A binder for this site on the alpha subunit of acetate CoA/acetoacetate CoA-transferase from Eubacteriales had to reconcile two kinds of chemistry. Valines and a phenylalanine offered nonpolar surface to cover, but they lay among acidic side chains and backbone groups that are costly to bury without polar partners.

The target sequence was: MDKVVSIDRALEKLHDGLTILIPGFVNTGVPETLIKGVIDKGYTNLNVISNNTSIKGRGIGLLVHENRIRHITCSHIGSNTETVEKVVAGEIDVTFVPQGTLCERVRAGGAGIGGILTPTGLGTPIAEGKPVIEVDGKKYLLEKPLHADVAFIHAWKADKMGNLVYRRTARNFNQIFATAADLVIVEAEEIVEVGALDPDVIHTPGCLVDMIVRA

The starting binder was a nanobody: AVQLQASGGGFVQPGGSLRLSCAASGFTSSLKMMGWFRQAPGKEREFVSYIDVIEGDPYYEDSVKGRFTISRDNSKNTVYLQMNSLRAEDTATYYCAALSQIPGTDRVERYWGQGTQVTVSS

Here is the predicted structure of the unmutated complex.
Amino acid sequence: MDKVVSIDRALEKLHDGLTILIPGFVNTGVPETLIKGVIDKGYTNLNVISNNTSIKGRGIGLLVHENRIRHITCSHIGSNTETVEKVVAGEIDVTFVPQGTLCERVRAGGAGIGGILTPTGLGTPIAEGKPVIEVDGKKYLLEKPLHADVAFIHAWKADKMGNLVYRRTARNFNQIFATAADLVIVEAEEIVEVGALDPDVIHTPGCLVDMIVRA
Amino acid sequence: AVQLQASGGGFVQPGGSLRLSCAASGFTSSLKMMGWFRQAPGKEREFVSYIDVIEGDPYYEDSVKGRFTISRDNSKNTVYLQMNSLRAEDTATYYCAALSQIPGTDRVERYWGQGTQVTVSS
């Protein structure tokens, strides 16, 4: 089973208005080839879930610049002043989720779990309107899972069956985001034959991956 | 709701300084960011500077870096823009803006203050 396709074939089934998980920590581990492909295809009104919006002129910042984003769910927007400008102007909507909570909500979405219990936000305005659940005398906020239509993943190496290896800090949100979408599209820096990856170092099993393009 | 009151504008000669203030009132515990935008006659509103209310990190548009300093007084929910080495191109109406999380939701609301005029001329 060979999951390697052209960038054009990988993106042809996408459409406007999709919810997309895009990993990366500022400018590290960002699937820039897939992002540029979205721009080339002209897709718009996207709902992006990511930790941040990269930086001006790079990564997710290209989608911001080209006005392809309707809504961003993220932990911060400070690394990209164009995002701040467009959010304040009303051109992009934003939902802020603390980084740890974002990570756990995506993990729950990938596991098919109905939510997480966290003490984060108790006693603050972000707790208003959210269920408070008491377990063994301790109070928690119930946070709903996050799941997307598509995940874009940047891998260091992929075999043709979709087994992935990430490199150090470029792993960041890639591994978790790969679990939480209906369609998982990977850009890989290197594509190898099945069996060429050491099975003890595979970070993402190929059963989670639908398509692979060369980064 | 959050209300923003901007002040401190005025006339100044090139090379001079002004300090703008923006006081936030109302429901301020959910503030995420506060900052400044400006609009010159015949131009679109442009970003000047903002500060992350939680982390305290300042950010600046390239054209004002090194000349403008944004700061915040947490005890008064007030943001300041210290504008030094002012130039004719800094002439504009300066608007305070804020982002706040709506209580009980993940949604963010946008707030604008009244403008304060800054005029840099001989």
């Amino acid at each position: 089973m060979d999951k390697v396709v052209s960038i054009d074939r990988a993106l042809e089934k996408l459409h406007d208005g999709l919810t997309i998980l895009i990993p990366g920590f500022v400018n590290t581990g960002v699937p820039e080839t897939l992002i540029k492909g979205v721009i080339d295809k002209g897709y718009t009104n996207l709902n992006v879930i990511s930790n941040n919006t990269s930086i001006k002129g790079r990564g997710i910042g290209l989608l911001v610049h080209e006005n392809r984003i309707r809504h961003i769910t993220c932990s911060h927007i400070g690394s990209n002043t164009e995002t701040v400008e467009k959010v304040v102007a009303g051109e992009i909507d934003v939902t802020f989720v603390p980084q740890g909570t974002l990570c756990e909500r995506v993990r729950a979405g990938g596991a098919g779990i109905g939510g997480i219990l966290t003490p984060t936000g108790l006693g603050t305005p972000i707790a208003e309107g959210k269920p408070v659940i008491e377990v063994d005398g301790k109070k928690y906020l119930l946070e709903k899972p996050l799941h997307a239509d598509v995940a874009f993943i940047h891998a260091w190496k992929a075999d043709k069956m979709g087994n992935l290896v990430y490199r150090r800090t470029a792993r960041n949100f890639n591994q978790i985001f790969a679990t939480a979408a209906d369609l998982v599209i990977v850009e890989a820096e290197e594509i190898v034959e099945v069996g060429a990856l050491d099975p003890d170092v595979i970070h993402t099993p190929g059963c989670l991956v639908d398509m692979i393009v060369r980064a | 709701a959050v209300q923003l009151q901007a002040s401190g504008g005025g006339f100044v000669q090139p090379g001079g300084s002004l300090r703008l203030s923006c006081a936030a009132s109302g429901f301020t515990s959910s503030l995420k960011m506060m900052g400044w935008f400006r609009q010159a006659p015949g131009k679109e509103r442009e970003f000047v500077s903002y500060i992350d209310v939680i982390e305290g990190d300042p950010y600046y548009e390239d054209s004002v870096k090194g000349r403008f300093t944004i700061s915040r007084d947490n005890s008064k929910n007030t943001v300041y823009l210290q504008m030094n080495s002012l130039r004719a191109e800094d002439t504009a109406t300066y608007y305070c803006a804020a982002l706040s999380q709506i209580p009980g939701t993940d949604r963010v609301e946008r707030y604008w203050g009244q403008g304060t005029q800054v005029t840099v001329s001989s």

Every gain, loss and tie described here was a computational estimate, as was every structure, and none was measured. Each round altered the working design, the best so far, and only improvements were carried forward.

Round 1 combined M33I in CDR1 with D106S and R110N in CDR3, and predicted binding went down. Binder Arg110 had formed a salt bridge with target Asp93 and hydrogen bonds to the backbone of Val87 and Ile92, whereas the shorter, neutral asparagine reached only Val88. Ile33 preserved contact with target Ile77, while Ser106 scarcely met target Thr95. The arginine was a plausible cause, though not an isolated one.

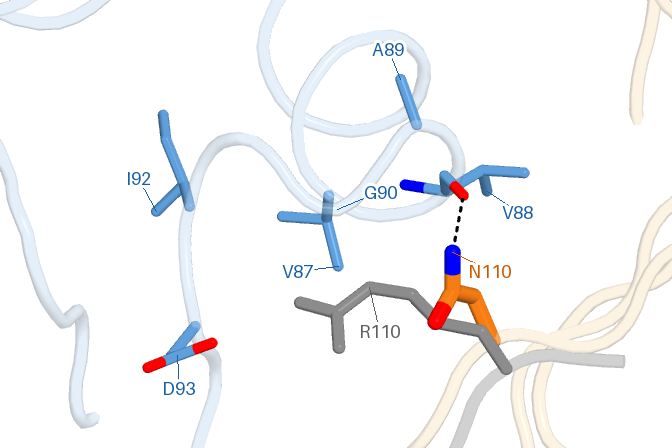
R110N is shown with the old side chain gray, the new one orange, and target residues including Val87, Val88 and Asp93 blue. Each close-up shows one of several predicted models, with close polar atoms joined by dashes; the discussion ignores those that don't recur across predictions.

With Y50W in place in CDR2, the binder of round 2 was predicted to outperform the working design, and replaced it. Tryptophan gave up the tyrosine's hydrogen bond to the backbone of target Gly78 and lay against Val84 and Val88. Covering these valines with a larger ring may have repaid the loss.

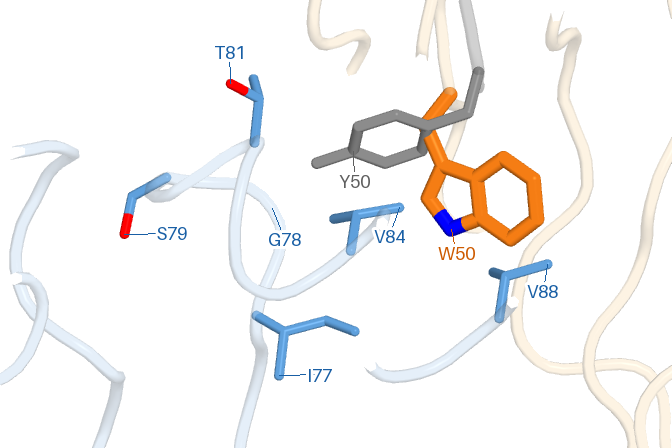
Y50W is shown near target Gly78, Val84 and Val88.

With R110Q alone, in round 3, the binder was expected to grip the target less well. Glutamine still touched target Val88 but lost the salt bridge and the hydrogen bonds to the backbone, and framework Phe47 lost a hydrogen bond to target Glu85. Polarity alone apparently could not replace arginine's charge and reach.

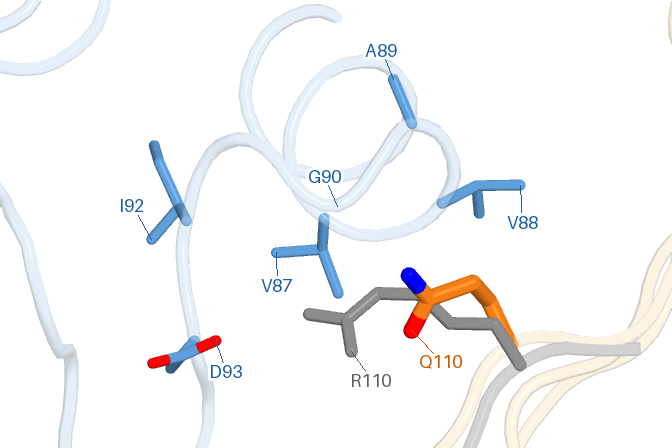
R110Q is shown near target Val88, Ile92 and Asp93.

For S29K in CDR1, the prediction in round 4 was flat. Serine and lysine both merely grazed target Pro125, so the added charge found no partner.

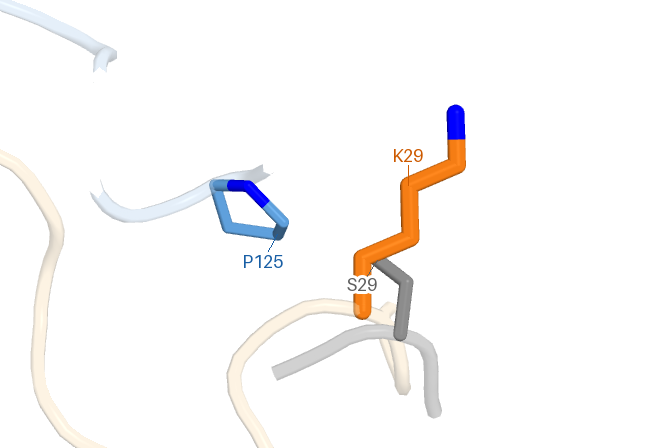
S29K is shown beside target Pro125.

Round 5 put S29F at the same position, and the modelled binder matched the working design. Even an aromatic ring made little contact with target Pro125, suggesting that the position lay at the margin of the interface.

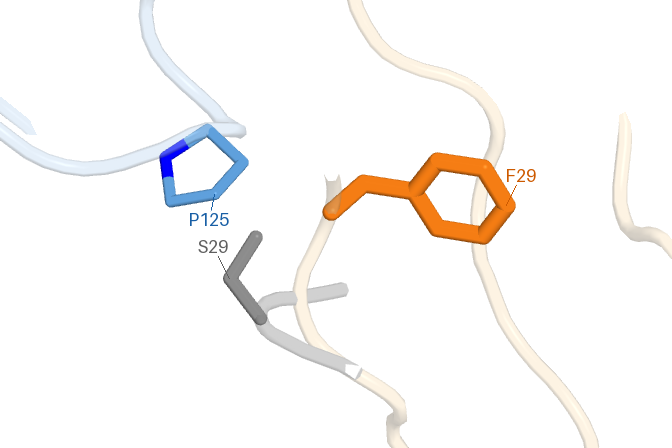
S29F is shown beside target Pro125.

With K32D in CDR1, the computed grip in round 6 stayed about the same. Aspartate rested against target Phe96 as lysine had, so the sign of the charge seemed unimportant. A new backbone hydrogen bond between binder Asp106 and target His71 brought no evident benefit.

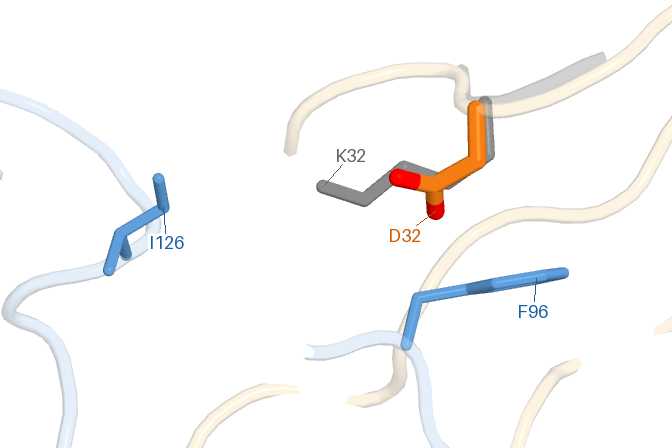
K32D is shown near target Phe96 and Ile126.

Round 7 tested R110Y, and predicted binding fell sharply. The binder could no longer be placed on the target with confidence, leaving no new contacts to interpret. A rigid, neutral ring was presumably a poor replacement for the flexible cation that had paired with target Asp93.

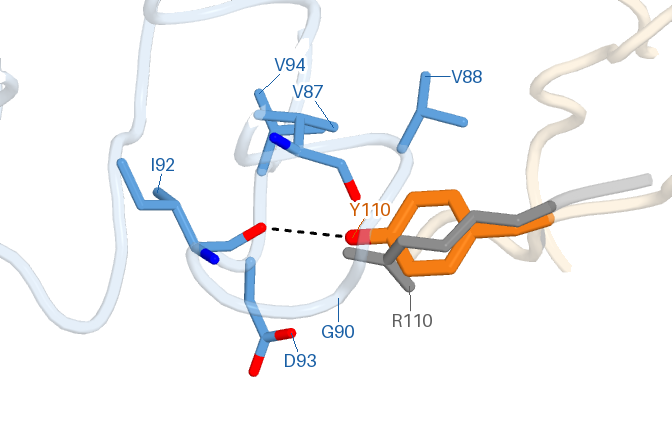
R110Y is shown near target Val87, Ile92 and Asp93.

Carrying S30Q, Y59N and R110S, the binder of round 8 was predicted to underperform the working design. Ser110 hydrogen-bonded to the backbone of target Val88 but lacked the arginine's wider network. In CDR2, Asn59 largely lost the tyrosine's contact with target Gly78 and Ser79, while binder position 30 remained peripheral. Either loss could have contributed.

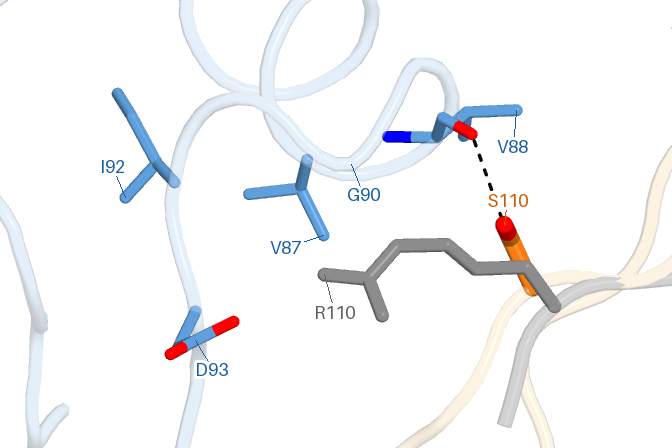
R110S is shown near target Val87, Val88 and Asp93.

With L99H, G104H and V108I, all in CDR3, the expected grip in round 9 was far worse. No reliable arrangement of the complex emerged. Binder Leu99 and Val108 had together covered target Val87, Val88, Val94 and Phe96, while Gly104 had only skirted target Glu128. A polar histidine may have suited the nonpolar patch badly, but the effects could not be separated.

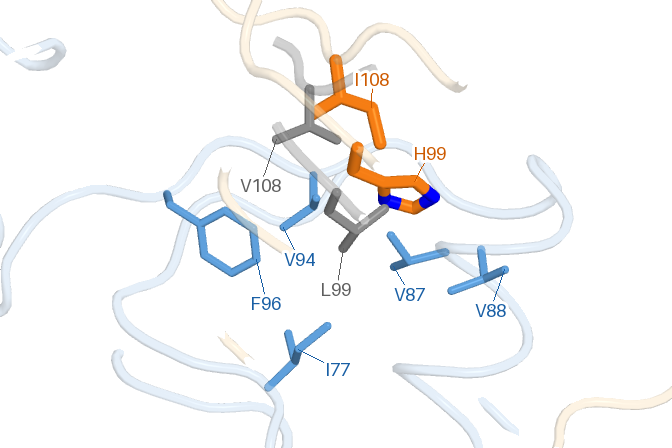
L99H and V108I are shown near target Val87, Val88, Val94 and Phe96.

Round 10 introduced S30I in CDR1 and left predicted binding level. Isoleucine settled against target Pro125 and Ile126, where serine had hardly reached, and binder Pro103 also met target Pro125. Extra contact at this edge did not translate into a gain.

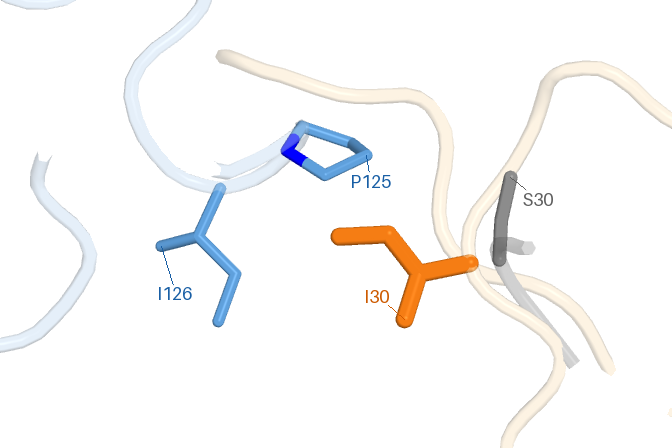
S30I is shown beside target Pro125 and Ile126.

With D106G in CDR3, the binder of round 11 surpassed the working design in the prediction, and the substitution was kept. Aspartate had leaned on target Thr95 and shared a backbone hydrogen bond with it. Glycine instead bonded to target Phe96, main chain to main chain. Binder Gly104 gained backbone hydrogen bonds with target Pro125 and Lys130, and Pro103 met that proline, although Leu99 left target Phe96. Glycine's conformational freedom probably let the loop settle into a better fit.

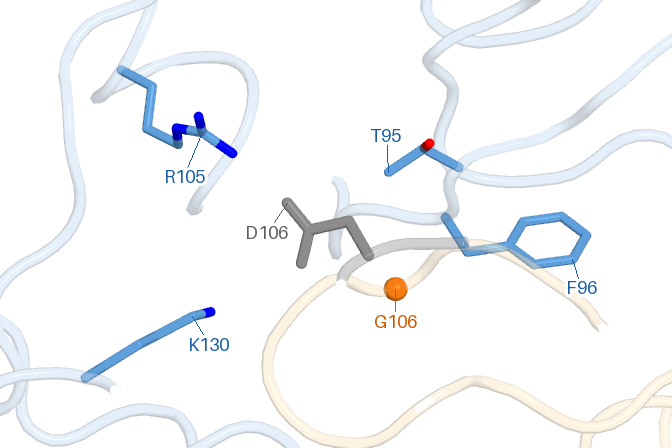
D106G is shown near target Thr95, Phe96 and Lys130.

With W50Y, Y59W and R110K, the modelled grip in round 12 was much weaker. Both aromatic residues hydrogen-bonded to the backbone of target Gly78. Lys110 lay along target Val88, Ala89 and Gly90 without the arginine's salt bridge or hydrogen bonds. This suggested that the broad guanidinium group mattered beyond its charge, although the aromatic substitutions could have shared the blame.

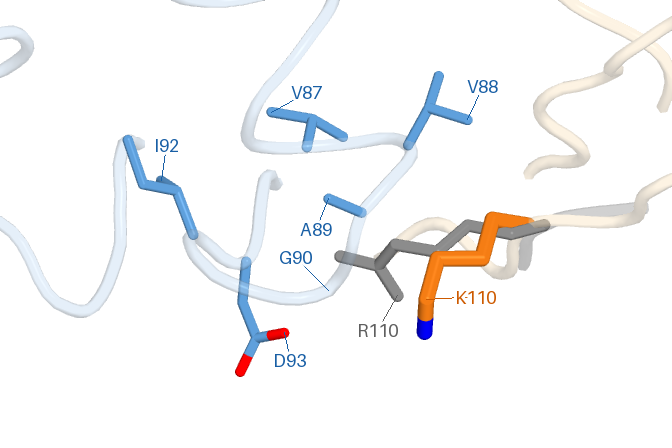
R110K is shown near target Val88, Ala89, Gly90 and Asp93.

Round 13 joined Y59T, G104R and V108M, and computed binding dropped steeply. Met108 retained the valine's contacts with target Val94 and Phe96, and Thr59 found a hydrogen bond to the backbone of target Gly78. Arg104, however, touched target Gly129 and forfeited the glycine's bonds to Pro125 and Lys130. A large side chain there may have displaced the loop, though it was not tested alone.

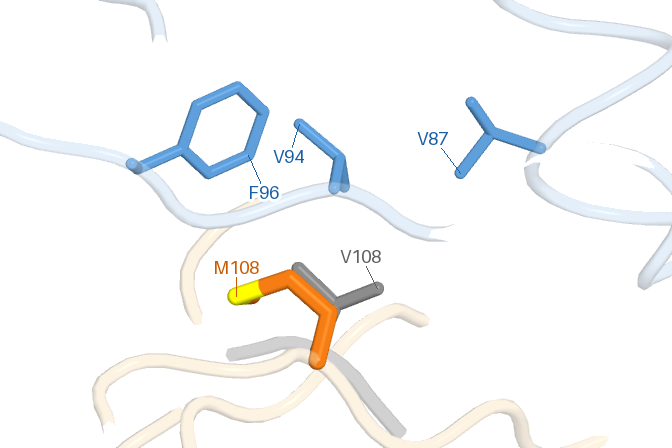
V108M is shown near target Val87, Val94 and Phe96.

With K32R in place, the binder of round 14 was predicted to equal the working design. Arginine stayed against target Phe96 and added a hydrogen bond to the backbone of Ser75, while binder Arg107 lost contact with target Thr95. Lysine, aspartate and arginine thus seemed interchangeable here.

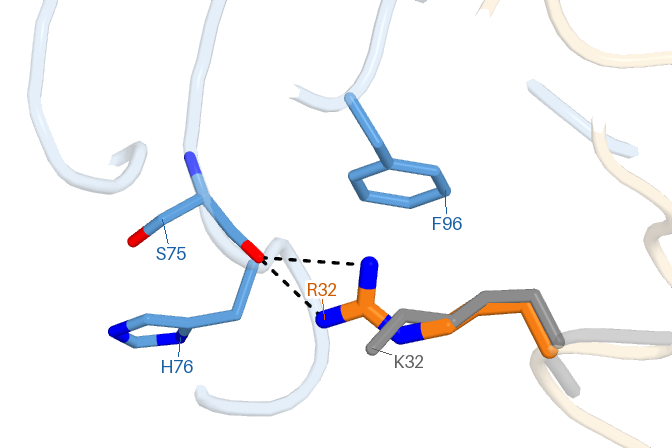
K32R is shown near target Ser75, His76 and Phe96.

With M33I, W50Y and I102R, the binder of round 15 was expected to grip better, and it became the working design. Ile33 met target Val84, where methionine had met Ile77. The restored Tyr50 also left target Ile77, kept Val84, touched Thr81 and regained its bond to the Gly78 backbone. In CDR3, Arg102 had no lasting target contact, but Arg107 gained contact with target Asp93, and Val108 with target Val87. Since tryptophan had been favored in round 2, the preference at position 50 may have depended on its neighbors, or the other substitutions may have outweighed a cost.

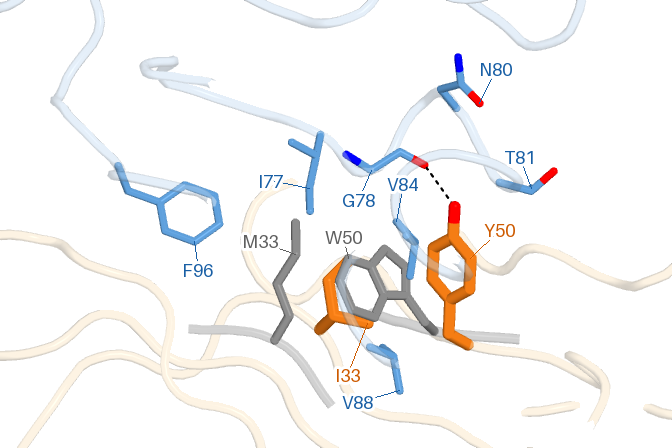
W50Y and M33I are shown near target Ile77, Gly78, Thr81 and Val84.

For R107S in CDR3, predicted binding in round 16 was essentially unchanged. Serine abandoned a salt bridge with target Asp93 and only brushed Val94 and Thr95. The bridge was perhaps dispensable because binder Arg110 already engaged the same carboxylate.

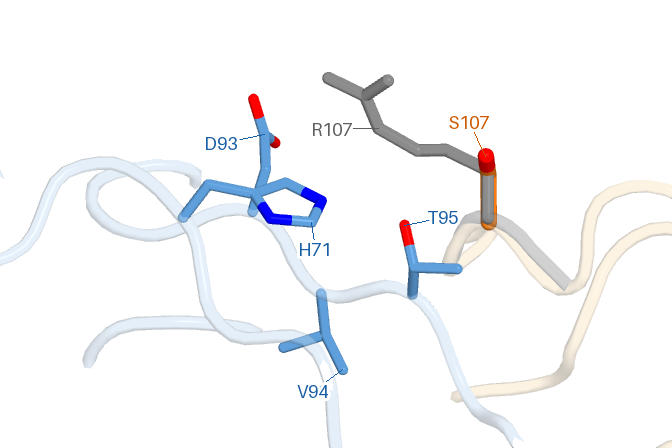
R107S is shown near target Asp93, Val94 and Thr95.

With D52S in CDR2 and S100R and V108Y in CDR3, the modelled binder of round 17 fell far short of the working design. Ser52 and Arg100 lost even the faint contacts of their predecessors. Tyr108 kept target Val94 and Phe96 but exchanged Val87 for Ile77. Binder Lys32 left target Phe96, and Gly104 traded its bond to target Lys130 for one to Glu128. Added bulk may have shifted CDR3, but the contacts identified no single cause.

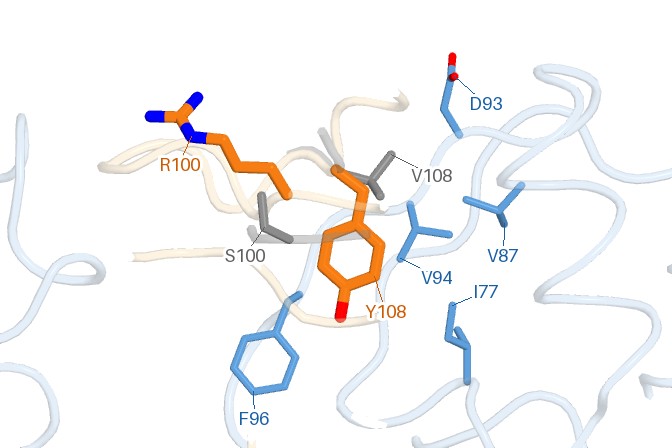
V108Y and S100R are shown near target Ile77, Val87, Val94 and Phe96.

The best design overall came from round 15 and was predicted to bind far better than the start, with a confidently modelled interface. It carried M33I, I102R and D106G, with position 50 returned to tyrosine.

Its sequence was: AVQLQASGGGFVQPGGSLRLSCAASGFTSSLKIMGWFRQAPGKEREFVSYIDVIEGDPYYEDSVKGRFTISRDNSKNTVYLQMNSLRAEDTATYYCAALSQRPGTGRVERYWGQGTQVTVSS

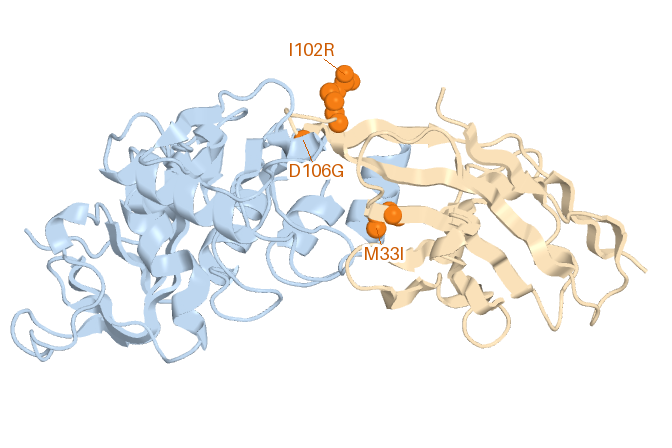
The final complex is shown with the target pale blue, the binder pale orange, and side chains that differ from the start as orange spheres.

The predictions favored, most consistently, arginine at binder position 110, pairing with target Asp93 and the backbone of Val87 and Ile92. Every design that replaced it fared worse. They also favored glycine at binder position 106, and probably at 104, allowing CDR3 to hydrogen-bond through its main chain. Binder Leu99 and Val108 supplied moderately sized nonpolar side chains for the target's valines and Phe96, while framework Phe37, Phe47 and Trp112, never varied, covered the target helix. Position 50 accepted either aromatic tried, with tyrosine accompanying Ile33 in the best combination. Substitutions at binder positions 29, 30, 32 and 107 made little difference. The changes to avoid were the loss of Arg110 and, on the less direct evidence of combined substitutions, added bulk at 104 or 108 and polarity at 99.